Target, the regulatory protein RecX: MEPGRPRRRATRRQKELRSSSDPGPGAYDVGLRLLAIRPHSTAELRRKLARRGLAADDVQAALARLRERGYLDDAAYARALVRRRAESRGARAIGAELFAKGIGREVAGVALAGLDREAELEAAERLVRRFGRGLAGNELLQSVGPKLLRRGFAPHLVREACRRATASQP

Starting antibody Fv, with heavy (HC) and light (LC) chains each numbered sequentially: VH: EVQLVQSGAEVKKPGASVKVSCKASGYDFEFYFTHWVRQAPGQGLEWIGGILLFLDATVYRRKFQGRVTMTADTSTSTVYMELSSLRSEDTAVYYCARDGFDQGMVVWGQGTLVTVSS VL: DVQVTQSPSSLSASVGDRVTITCRSSQSVLDEDGINYLSWYLHKPGKAPQLLIYEASILFSGVPDRFSGSGSGTDFTLTISSLQPEDFATYYCMQFRGNRYTFGQGTKVEIK

Structure prediction before any mutation:
Amino acid sequence: MEPGRPRRRATRRQKELRSSSDPGPGAYDVGLRLLAIRPHSTAELRRKLARRGLAADDVQAALARLRERGYLDDAAYARALVRRRAESRGARAIGAELFAKGIGREVAGVALAGLDREAELEAAERLVRRFGRGLAGNELLQSVGPKLLRRGFAPHLVREACRRATASQP
Amino acid sequence: EVQLVQSGAEVKKPGASVKVSCKASGYDFEFYFTHWVRQAPGQGLEWIGGILLFLDATVYRRKFQGRVTMTADTSTSTVYMELSSLRSEDTAVYYCARDGFDQGMVVWGQGTLVTVSS
Amino acid sequence: DVQVTQSPSSLSASVGDRVTITCRSSQSVLDEDGINYLSWYLHKPGKAPQLLIYEASILFSGVPDRFSGSGSGTDFTLTISSLQPEDFATYYCMQFRGNRYTFGQGTKVEIK
Repeated sequence: MEPGRPRRRATRRQKELRSSSDPGPGAYDVGLRLLAIRPHSTAELRRKLARRGLAADDVQAALARLRERGYLDDAAYARALVRRRAESRGARAIGAELFAKGIGREVAGVALAGLDREAELEAAERLVRRFGRGLAGNELLQSVGPKLLRRGFAPHLVREACRRATASQP
Repeated sequence: EVQLVQSGAEVKKPGASVKVSCKASGYDFEFYFTHWVRQAPGQGLEWIGGILLFLDATVYRRKFQGRVTMTADTSTSTVYMELSSLRSEDTAVYYCARDGFDQGMVVWGQGTLVTVSS
Repeated sequence: DVQVTQSPSSLSASVGDRVTITCRSSQSVLDEDGINYLSWYLHKPGKAPQLLIYEASILFSGVPDRFSGSGSGTDFTLTISSLQPEDFATYYCMQFRGNRYTFGQGTKVEIK
């Protein structure tokens, strides 16, 4: 178990990239590679770069350049997270996760405003049917309501999802 | 800003009851579980239970059933935890915490020391 | 009831050391959607517990990057890659699948 060393070896391809247009061996290059694997928030990427022992000023400059070049975009990150979570979570939990990822309130609010209300209700209803097999009416709401609230669905969606699930039973 | 502020320290005798308050601000507290957690001296964190007003639901750890009651007052946005038949081993710091969805408990009150001594 | 056991119960370490704490749950905390209801907390005397890690491996905002979590189902690990002076505290894992919550007994991390 020998973790903890930042990834410092440059492959042959990495050396070629550095010699062509951005010769910096540090924060920018590492950030670009992490973003190539998957999207990151600014806060998440800063944390990963700092963990590699890179100087705070170098990290900040690299983040600014990555944003300027369009590789780092918190608004796009937030929208993608909303889409990825919407099948199994409601807006309240997605908002909490955006905050946990360091997304600011304004950016998170815009991303959440794009959430399709009917799709959110459908996700809630799917969970109600899965969690509440054989239950209906208030018994369904009492049994399943806490679970849906934990998933971040708003109370009115919880009531409506339970109502729909009850109405669609034979 | 989301915040939980608890009542002050209490000193009680064995056999008495204590009622600790937890005032919520910055959110619609009736739609979140509020949990209570304690830590006795030299011991770890221990979940006591939680209350959710939206569904009139309470969940208590089995160890505390029969001795604990959780209530709330929507007009003051305050949750209460009452523990009866106190013993010296109930001496602890008592915390309230708001449910944080799949994160667990994120927002905590500052804690209330309850001392049970003769 | 779900039992949660941490190991070790205490440890002594120097600044800069790598620290590993394990957590075992008697029942799986993984749900059918792949969510592990397992969080890690730091707790110092006189302060409220602080969330470090949620869903077993996701770092909470503002938590230093030397902390990491791994594991799924019943077995979990918290790692501090390079211990700092401010990391002396008691660490707890907590399972919360369902509506019941169980803390591990805690791991006290002390400086040598």

All structures and binding outcomes here are predictions from computer models of the interface, not measurements.

## Variant 1: HC 31

HC phenylalanine 31 to threonine changes a CDR-H1 residue that rests on RecX Pro155 and hydrogen-bonds through its backbone to RecX Arg92. Predicted affinity rises, and this becomes the working design.

Threonine keeps both contacts, so the ring appears unnecessary. The gain may be indirect: HC Phe54 adds a backbone hydrogen bond to RecX Arg159, and LC Asp65 a salt bridge to RecX Arg47.

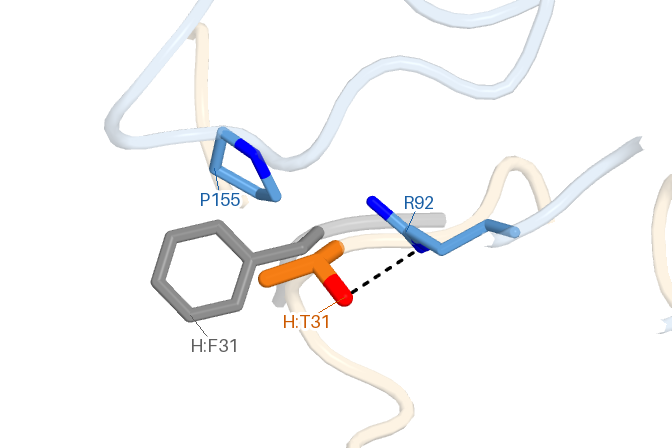
HC phenylalanine 31 (gray) to threonine (orange), with RecX Arg92 and Pro155 in blue. Only one of the repeated predictions is pictured each time, with dashes for its possible hydrogen bonds; the text follows the consensus of the predictions, so the two can differ.

## Variant 2: HC 101

HC phenylalanine 101 to tyrosine adds a hydroxyl to the CDR-H3 ring lying against RecX Arg92, Ala93, Ala96, Arg150 and Gly152. The mutation is predicted to be neutral and is not kept.

Tyrosine touches the same residues, suggesting that either ring fits. HC Thr31 and Phe54 lose their backbone hydrogen bonds to the target.

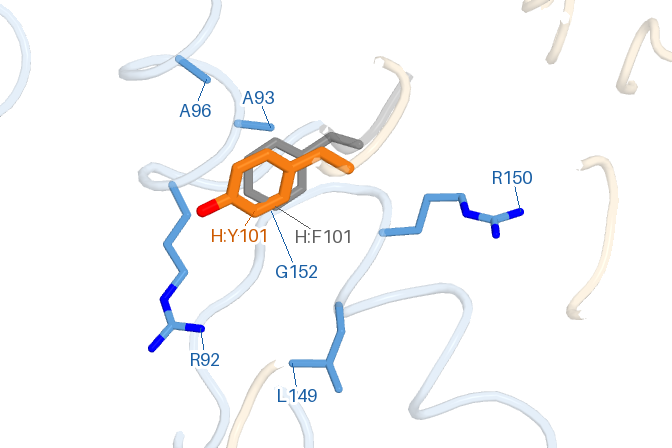
HC phenylalanine 101 to tyrosine, among RecX Arg92, Ala93, Ala96 and Arg150.

## Variant 3: LC 97

LC arginine 97 to histidine alters a CDR-L3 residue that only grazes RecX Arg150. Predicted affinity falls, so arginine stays.

Histidine makes no lasting target contact. Salt bridges form elsewhere to RecX Arg150 and Lys147, but LC Asp33 loses its bridge to RecX Arg130, and LC Tyr37 and Phe60 lose packing. The arginine may help position neighboring loops.

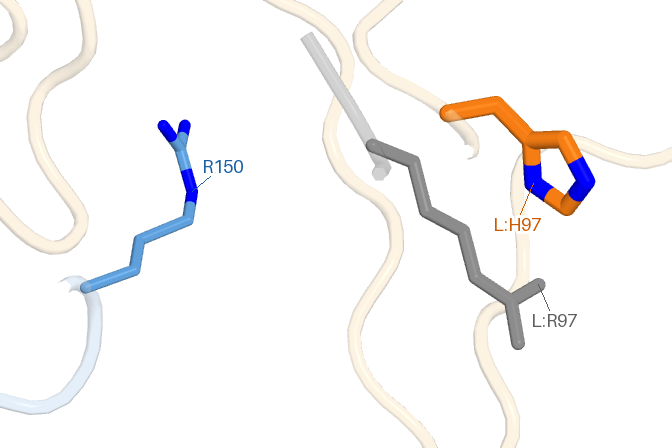
LC arginine 97 to histidine, near RecX Arg150.

## Variant 4: LC 96

LC phenylalanine 96 to glutamate replaces a CDR-L3 residue that leans on RecX Arg150 and hydrogen-bonds to it through the backbone. The change is predicted to be strongly deleterious and is dropped.

Glutamate still touches RecX Arg150 and forms a salt bridge with it, but the backbone bond disappears, as do contacts from LC Asp33, LC Tyr37 and HC Phe54. The ion pair probably cannot repay the cost of burying a carboxylate here and disturbing its neighbors.

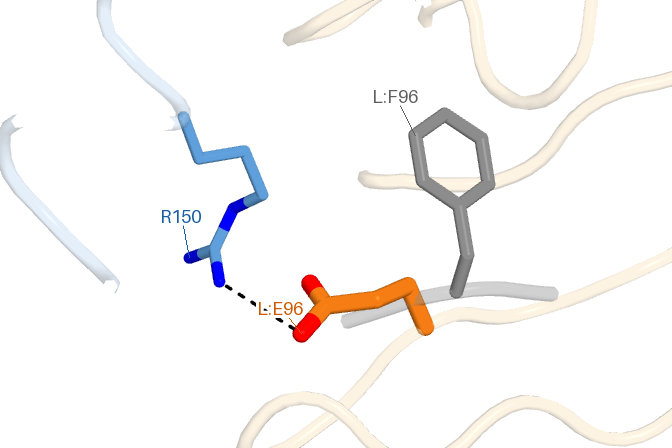
LC phenylalanine 96 to glutamate, beside RecX Arg150.

## Variant 5: HC 101, LC 31, 61 and 98

This variant combines HC phenylalanine 101 to valine, LC aspartate 31 to glutamine, LC serine 61 to histidine and LC glycine 98 to threonine. On RecX, the original residues respectively fill the site around Ala93, pair with Arg151, and hydrogen-bond to Ala100 and Arg150. The set is predicted to destabilize the complex greatly and is discarded.

No reliable binding pose emerges. Losing both a ring and a salt bridge is a plausible cause, though no mutation can be singled out.

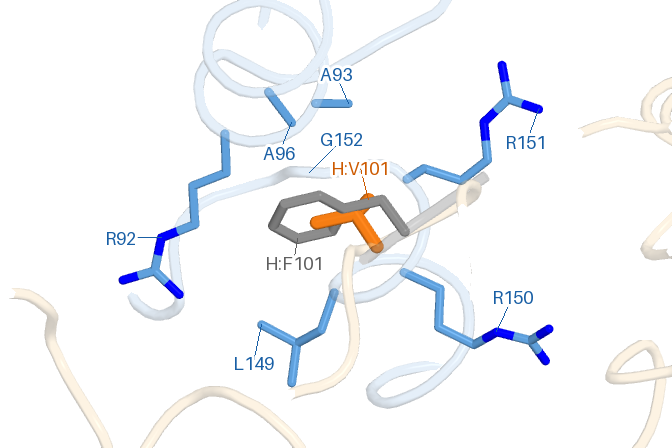
HC phenylalanine 101 to valine, with RecX Arg92, Ala96 and Arg150.

## Variant 6: HC 54, 55 and 101, LC 61

HC phenylalanine 54 to arginine and HC leucine 55 to asparagine accompany HC phenylalanine 101 to tryptophan and LC serine 61 to aspartate. In CDR-H2, Phe54 covers RecX Leu149, Pro155 and Arg159, while Leu55 covers RecX Leu141, Gly145 and Pro146. The other two meet the RecX Ala93 site and Ala100. The predicted effect is strongly negative, and the working design stands.

The model cannot place the antibody with confidence. Polar side chains likely suit the largely hydrophobic patch under CDR-H2 poorly, but the other mutations may contribute.

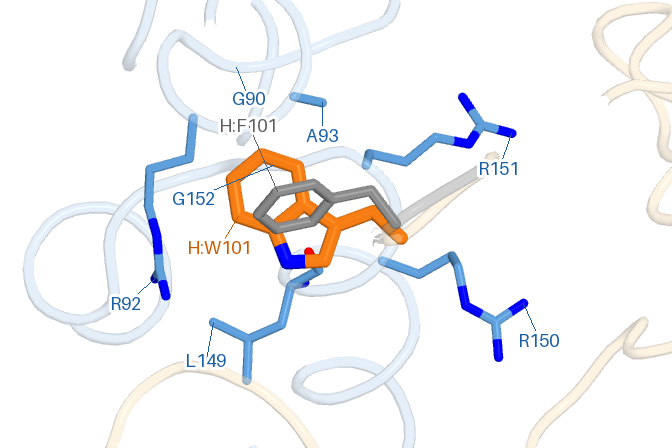
HC phenylalanine 101 to tryptophan, overlaid on the earlier design's pose near RecX Arg92, Ala93 and Arg150.

## Variant 7: HC 101

HC phenylalanine 101 to tryptophan now comes alone, enlarging the ring between RecX Arg92 and Arg150. Predicted affinity falls steeply, and phenylalanine is retained.

The pose is again uncertain. Since tyrosine is tolerated, the double ring is probably too bulky, which could by itself account for variant 6.

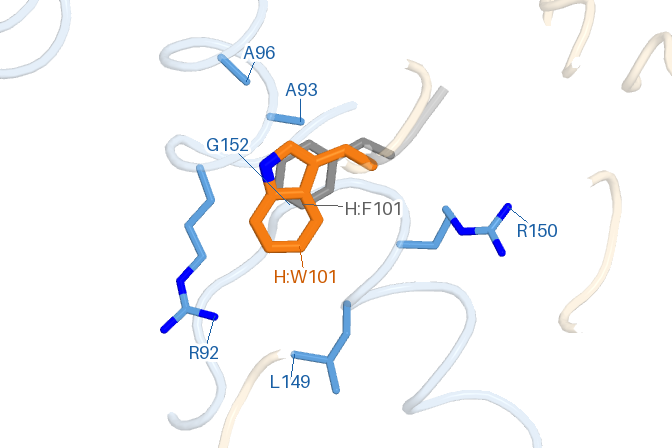
HC phenylalanine 101 to tryptophan, with RecX Arg92, Ala96 and Arg150.

## Variant 8: HC 31 and 55, LC 60 and 61

The mutations are HC threonine 31 to aspartate, HC leucine 55 to methionine, LC phenylalanine 60 to isoleucine and LC serine 61 to methionine. The threonine contacts RecX Arg92 and Pro155, the leucine the RecX Leu141 patch, and both LC residues RecX Ala100. Together the changes are predicted to be very harmful, and none is kept.

HC Asp31 trades a backbone hydrogen bond for a salt bridge with RecX Arg92, and HC Met55 additionally reaches RecX Gln142. LC Ile60 scarcely meets RecX Ala100, while LC Met61 shifts to RecX Gly102. Loosening the hold on Ala100 may outweigh the gains.

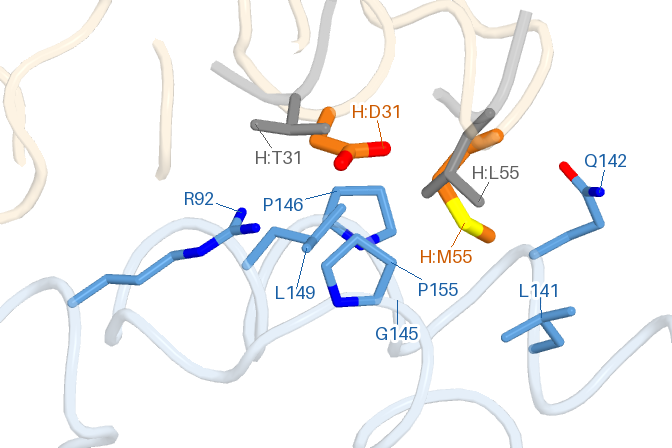
HC leucine 55 to methionine and threonine 31 to aspartate, with RecX Arg92, Leu141, Pro146 and Pro155.

## Variant 9: HC 31 and 54, LC 32 and 96

Here HC threonine 31 to arginine joins HC phenylalanine 54 to methionine, LC glutamate 32 to glutamine and LC phenylalanine 96 to glutamate. Both original HC residues touch RecX Pro155, LC Glu32 brushes RecX Phe131, and LC Phe96 holds RecX Arg150. Predicted affinity falls sharply, leaving the working design unchanged.

There is no dependable pose to inspect. LC Glu96 is already unfavorable alone, and HC Arg31 may add repulsion from RecX Arg92.

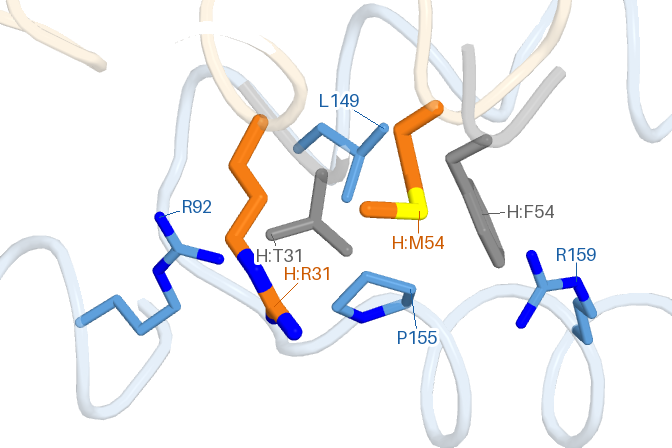
HC phenylalanine 54 to methionine and threonine 31 to arginine, with RecX Arg92, Leu149, Pro155 and Arg159.

## Variant 10: HC 31, 55 and 101, LC 32

HC threonine 31 to tryptophan, HC leucine 55 to tyrosine and HC phenylalanine 101 to tyrosine come with LC glutamate 32 to valine. The outgoing residues sit by RecX Pro155, Leu141, Ala93 and Phe131, respectively. This combination is predicted to be highly deleterious and is set aside.

Its binding geometry is unresolved. HC Tyr101 is tolerated alone, so crowding at HC 31 or 55 is a reasonable guess.

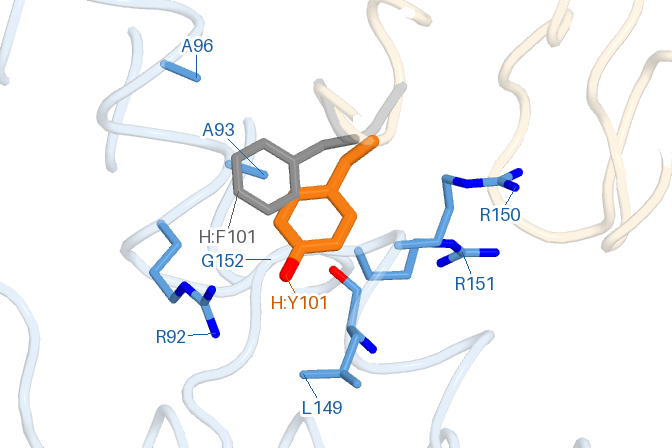
HC phenylalanine 101 to tyrosine, superimposed on the earlier design's pose beside RecX Arg92, Ala96 and Arg150.

## Variant 11: HC 32, 101 and 103, LC 96

This variant carries HC tyrosine 32 to phenylalanine, HC phenylalanine 101 to tyrosine, HC glutamine 103 to glutamate and LC phenylalanine 96 to glutamine. Both HC rings contact RecX Arg92, HC Gln103 skims RecX Ala96, Glu97 and Ala100, and LC Phe96 meets RecX Arg150. The mutations are predicted to destabilize the complex severely and are not adopted.

With no trustworthy pose, the cause is unclear. One possibility is repulsion between HC Glu103 and RecX Glu97.

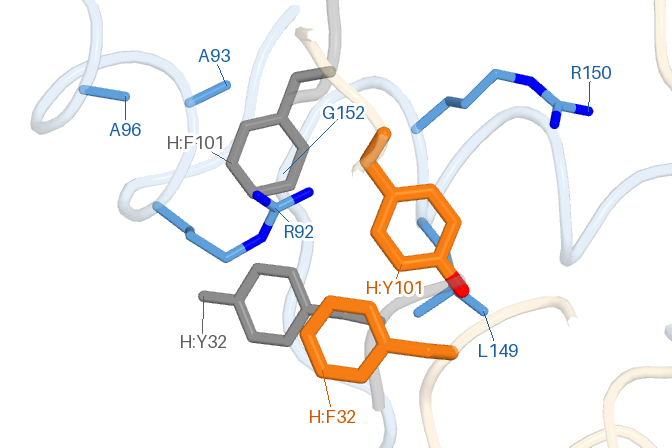
HC phenylalanine 101 to tyrosine and tyrosine 32 to phenylalanine, with RecX Arg92, Ala96 and Arg150.

## Variant 12: HC 54 and 102, LC 35 and 55

The changes are HC phenylalanine 54 to tyrosine, HC aspartate 102 to lysine, LC isoleucine 35 to leucine and LC glutamate 55 to glutamine. Both acids form salt bridges with RecX Arg89, while the phenylalanine lies on the RecX Leu149 patch and the isoleucine on RecX Arg151. A large negative effect is predicted, so the working design stays.

The modeled complex is too uncertain to show contacts. Removing both partners of RecX Arg89 and placing a positive charge beside it is the likeliest explanation.

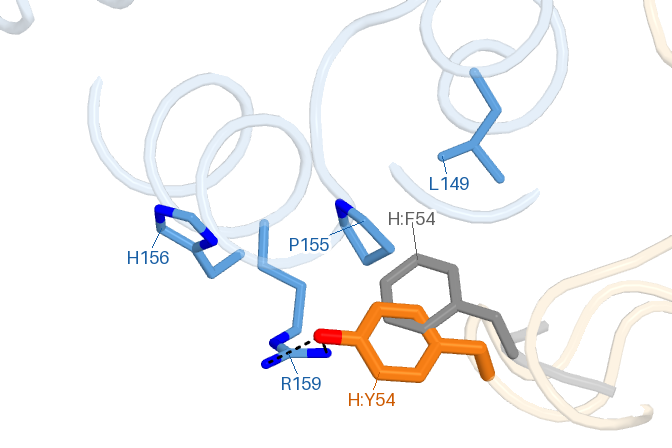
HC phenylalanine 54 to tyrosine, with RecX Leu149, Pro155, His156 and Arg159.

## Variant 13: HC 57

HC alanine 57 to lysine lengthens a CDR-H2 residue that has no consistent target contact. The mutation is predicted to be beneficial and joins HC Thr31 in the working design.

Lysine lies against RecX Pro146, although HC Phe54 loses its backbone bond to RecX Arg159. The long aliphatic stem probably extends CDR-H2 packing to a surface alanine cannot reach.

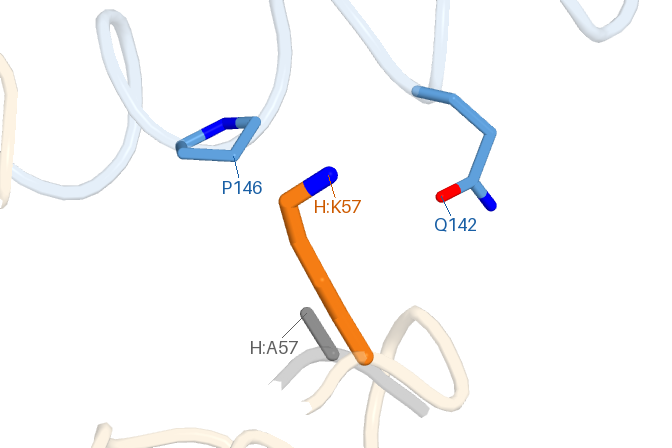
HC alanine 57 to lysine, near RecX Gln142 and Pro146.

## Variant 14: HC 99 and 101, LC 32 and 96

HC aspartate 99 to glutamate and HC phenylalanine 101 to tyrosine combine with LC glutamate 32 to leucine and LC phenylalanine 96 to glutamine. Both phenylalanines contact RecX Arg150, which HC Asp99 hardly reaches, and LC Glu32 only brushes RecX Phe131. Predicted affinity rises, and all four enter the working design.

HC Glu99 forms a salt bridge with RecX Arg150 as LC Gln96 largely withdraws from it. HC Tyr101 preserves the ring's packing, and LC Leu32 settles against RecX Phe131. Elsewhere, HC Asp28 pairs with RecX Arg92 and HC Phe33 meets RecX Pro146 and Arg150, while HC Thr31, Tyr32 and Gln103 lose contacts. The longer acid and new hydrophobic contact may explain the gain, but neither is tested alone.

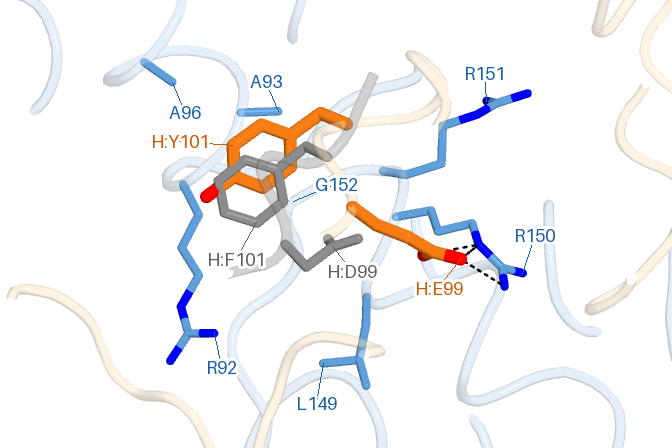
HC phenylalanine 101 to tyrosine and aspartate 99 to glutamate, with RecX Arg92, Ala96 and Arg150.

## The resulting design

Variant 14 is the best overall, with predicted affinity far above the start: VH: EVQLVQSGAEVKKPGASVKVSCKASGYDFETYFTHWVRQAPGQGLEWIGGILLFLDKTVYRRKFQGRVTMTADTSTSTVYMELSSLRSEDTAVYYCAREGYDQGMVVWGQGTLVTVSS VL: DVQVTQSPSSLSASVGDRVTITCRSSQSVLDLDGINYLSWYLHKPGKAPQLLIYEASILFSGVPDRFSGSGSGTDFTLTISSLQPEDFATYYCMQQRGNRYTFGQGTKVEIK

It carries HC Thr31, Lys57, Glu99 and Tyr101 with LC Leu32 and Gln96, and its interface is modeled with confidence.

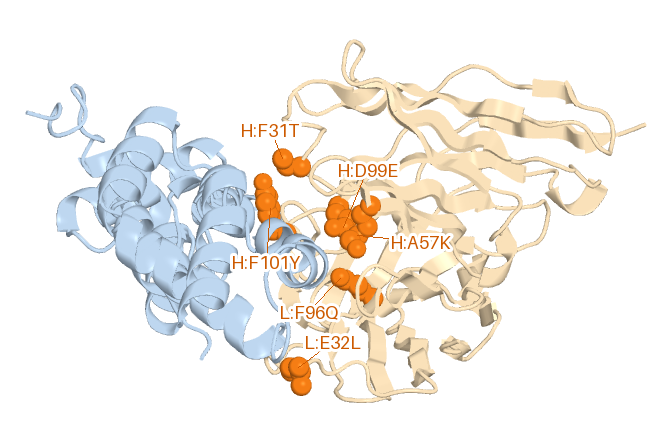
The final complex, with RecX pale blue, the antibody pale orange and side chains that differ from the start as orange spheres.

## What RecX wants from a binder

The predictions favor well-placed acids facing RecX's basic residues: HC Asp28 for Arg92, HC Glu99 for Arg150, HC Asp102 and LC Glu55 for Arg89, and LC Asp31 and Asp33 for the Lys147 and Arg151 cluster.

They also favor a single aromatic ring at HC 101, threonine at HC 31, and hydrophobic side chains at HC 33, 52, 54 and 55 over the patch around RecX Pro146 and Leu149, with lysine at HC 57 on its edge. The best model also places LC Leu32 on RecX Phe131 and keeps LC Ser61 hydrogen-bonded to the RecX Ala100 backbone.

The predictions argue against tryptophan at HC 101, glutamate at LC 96 and histidine at LC 97. Less certainly, since the evidence comes from combined mutations, they disfavor polar replacements at HC 54 and 55, bulky residues at HC 31 or LC 61, and removing the acids around RecX Arg89.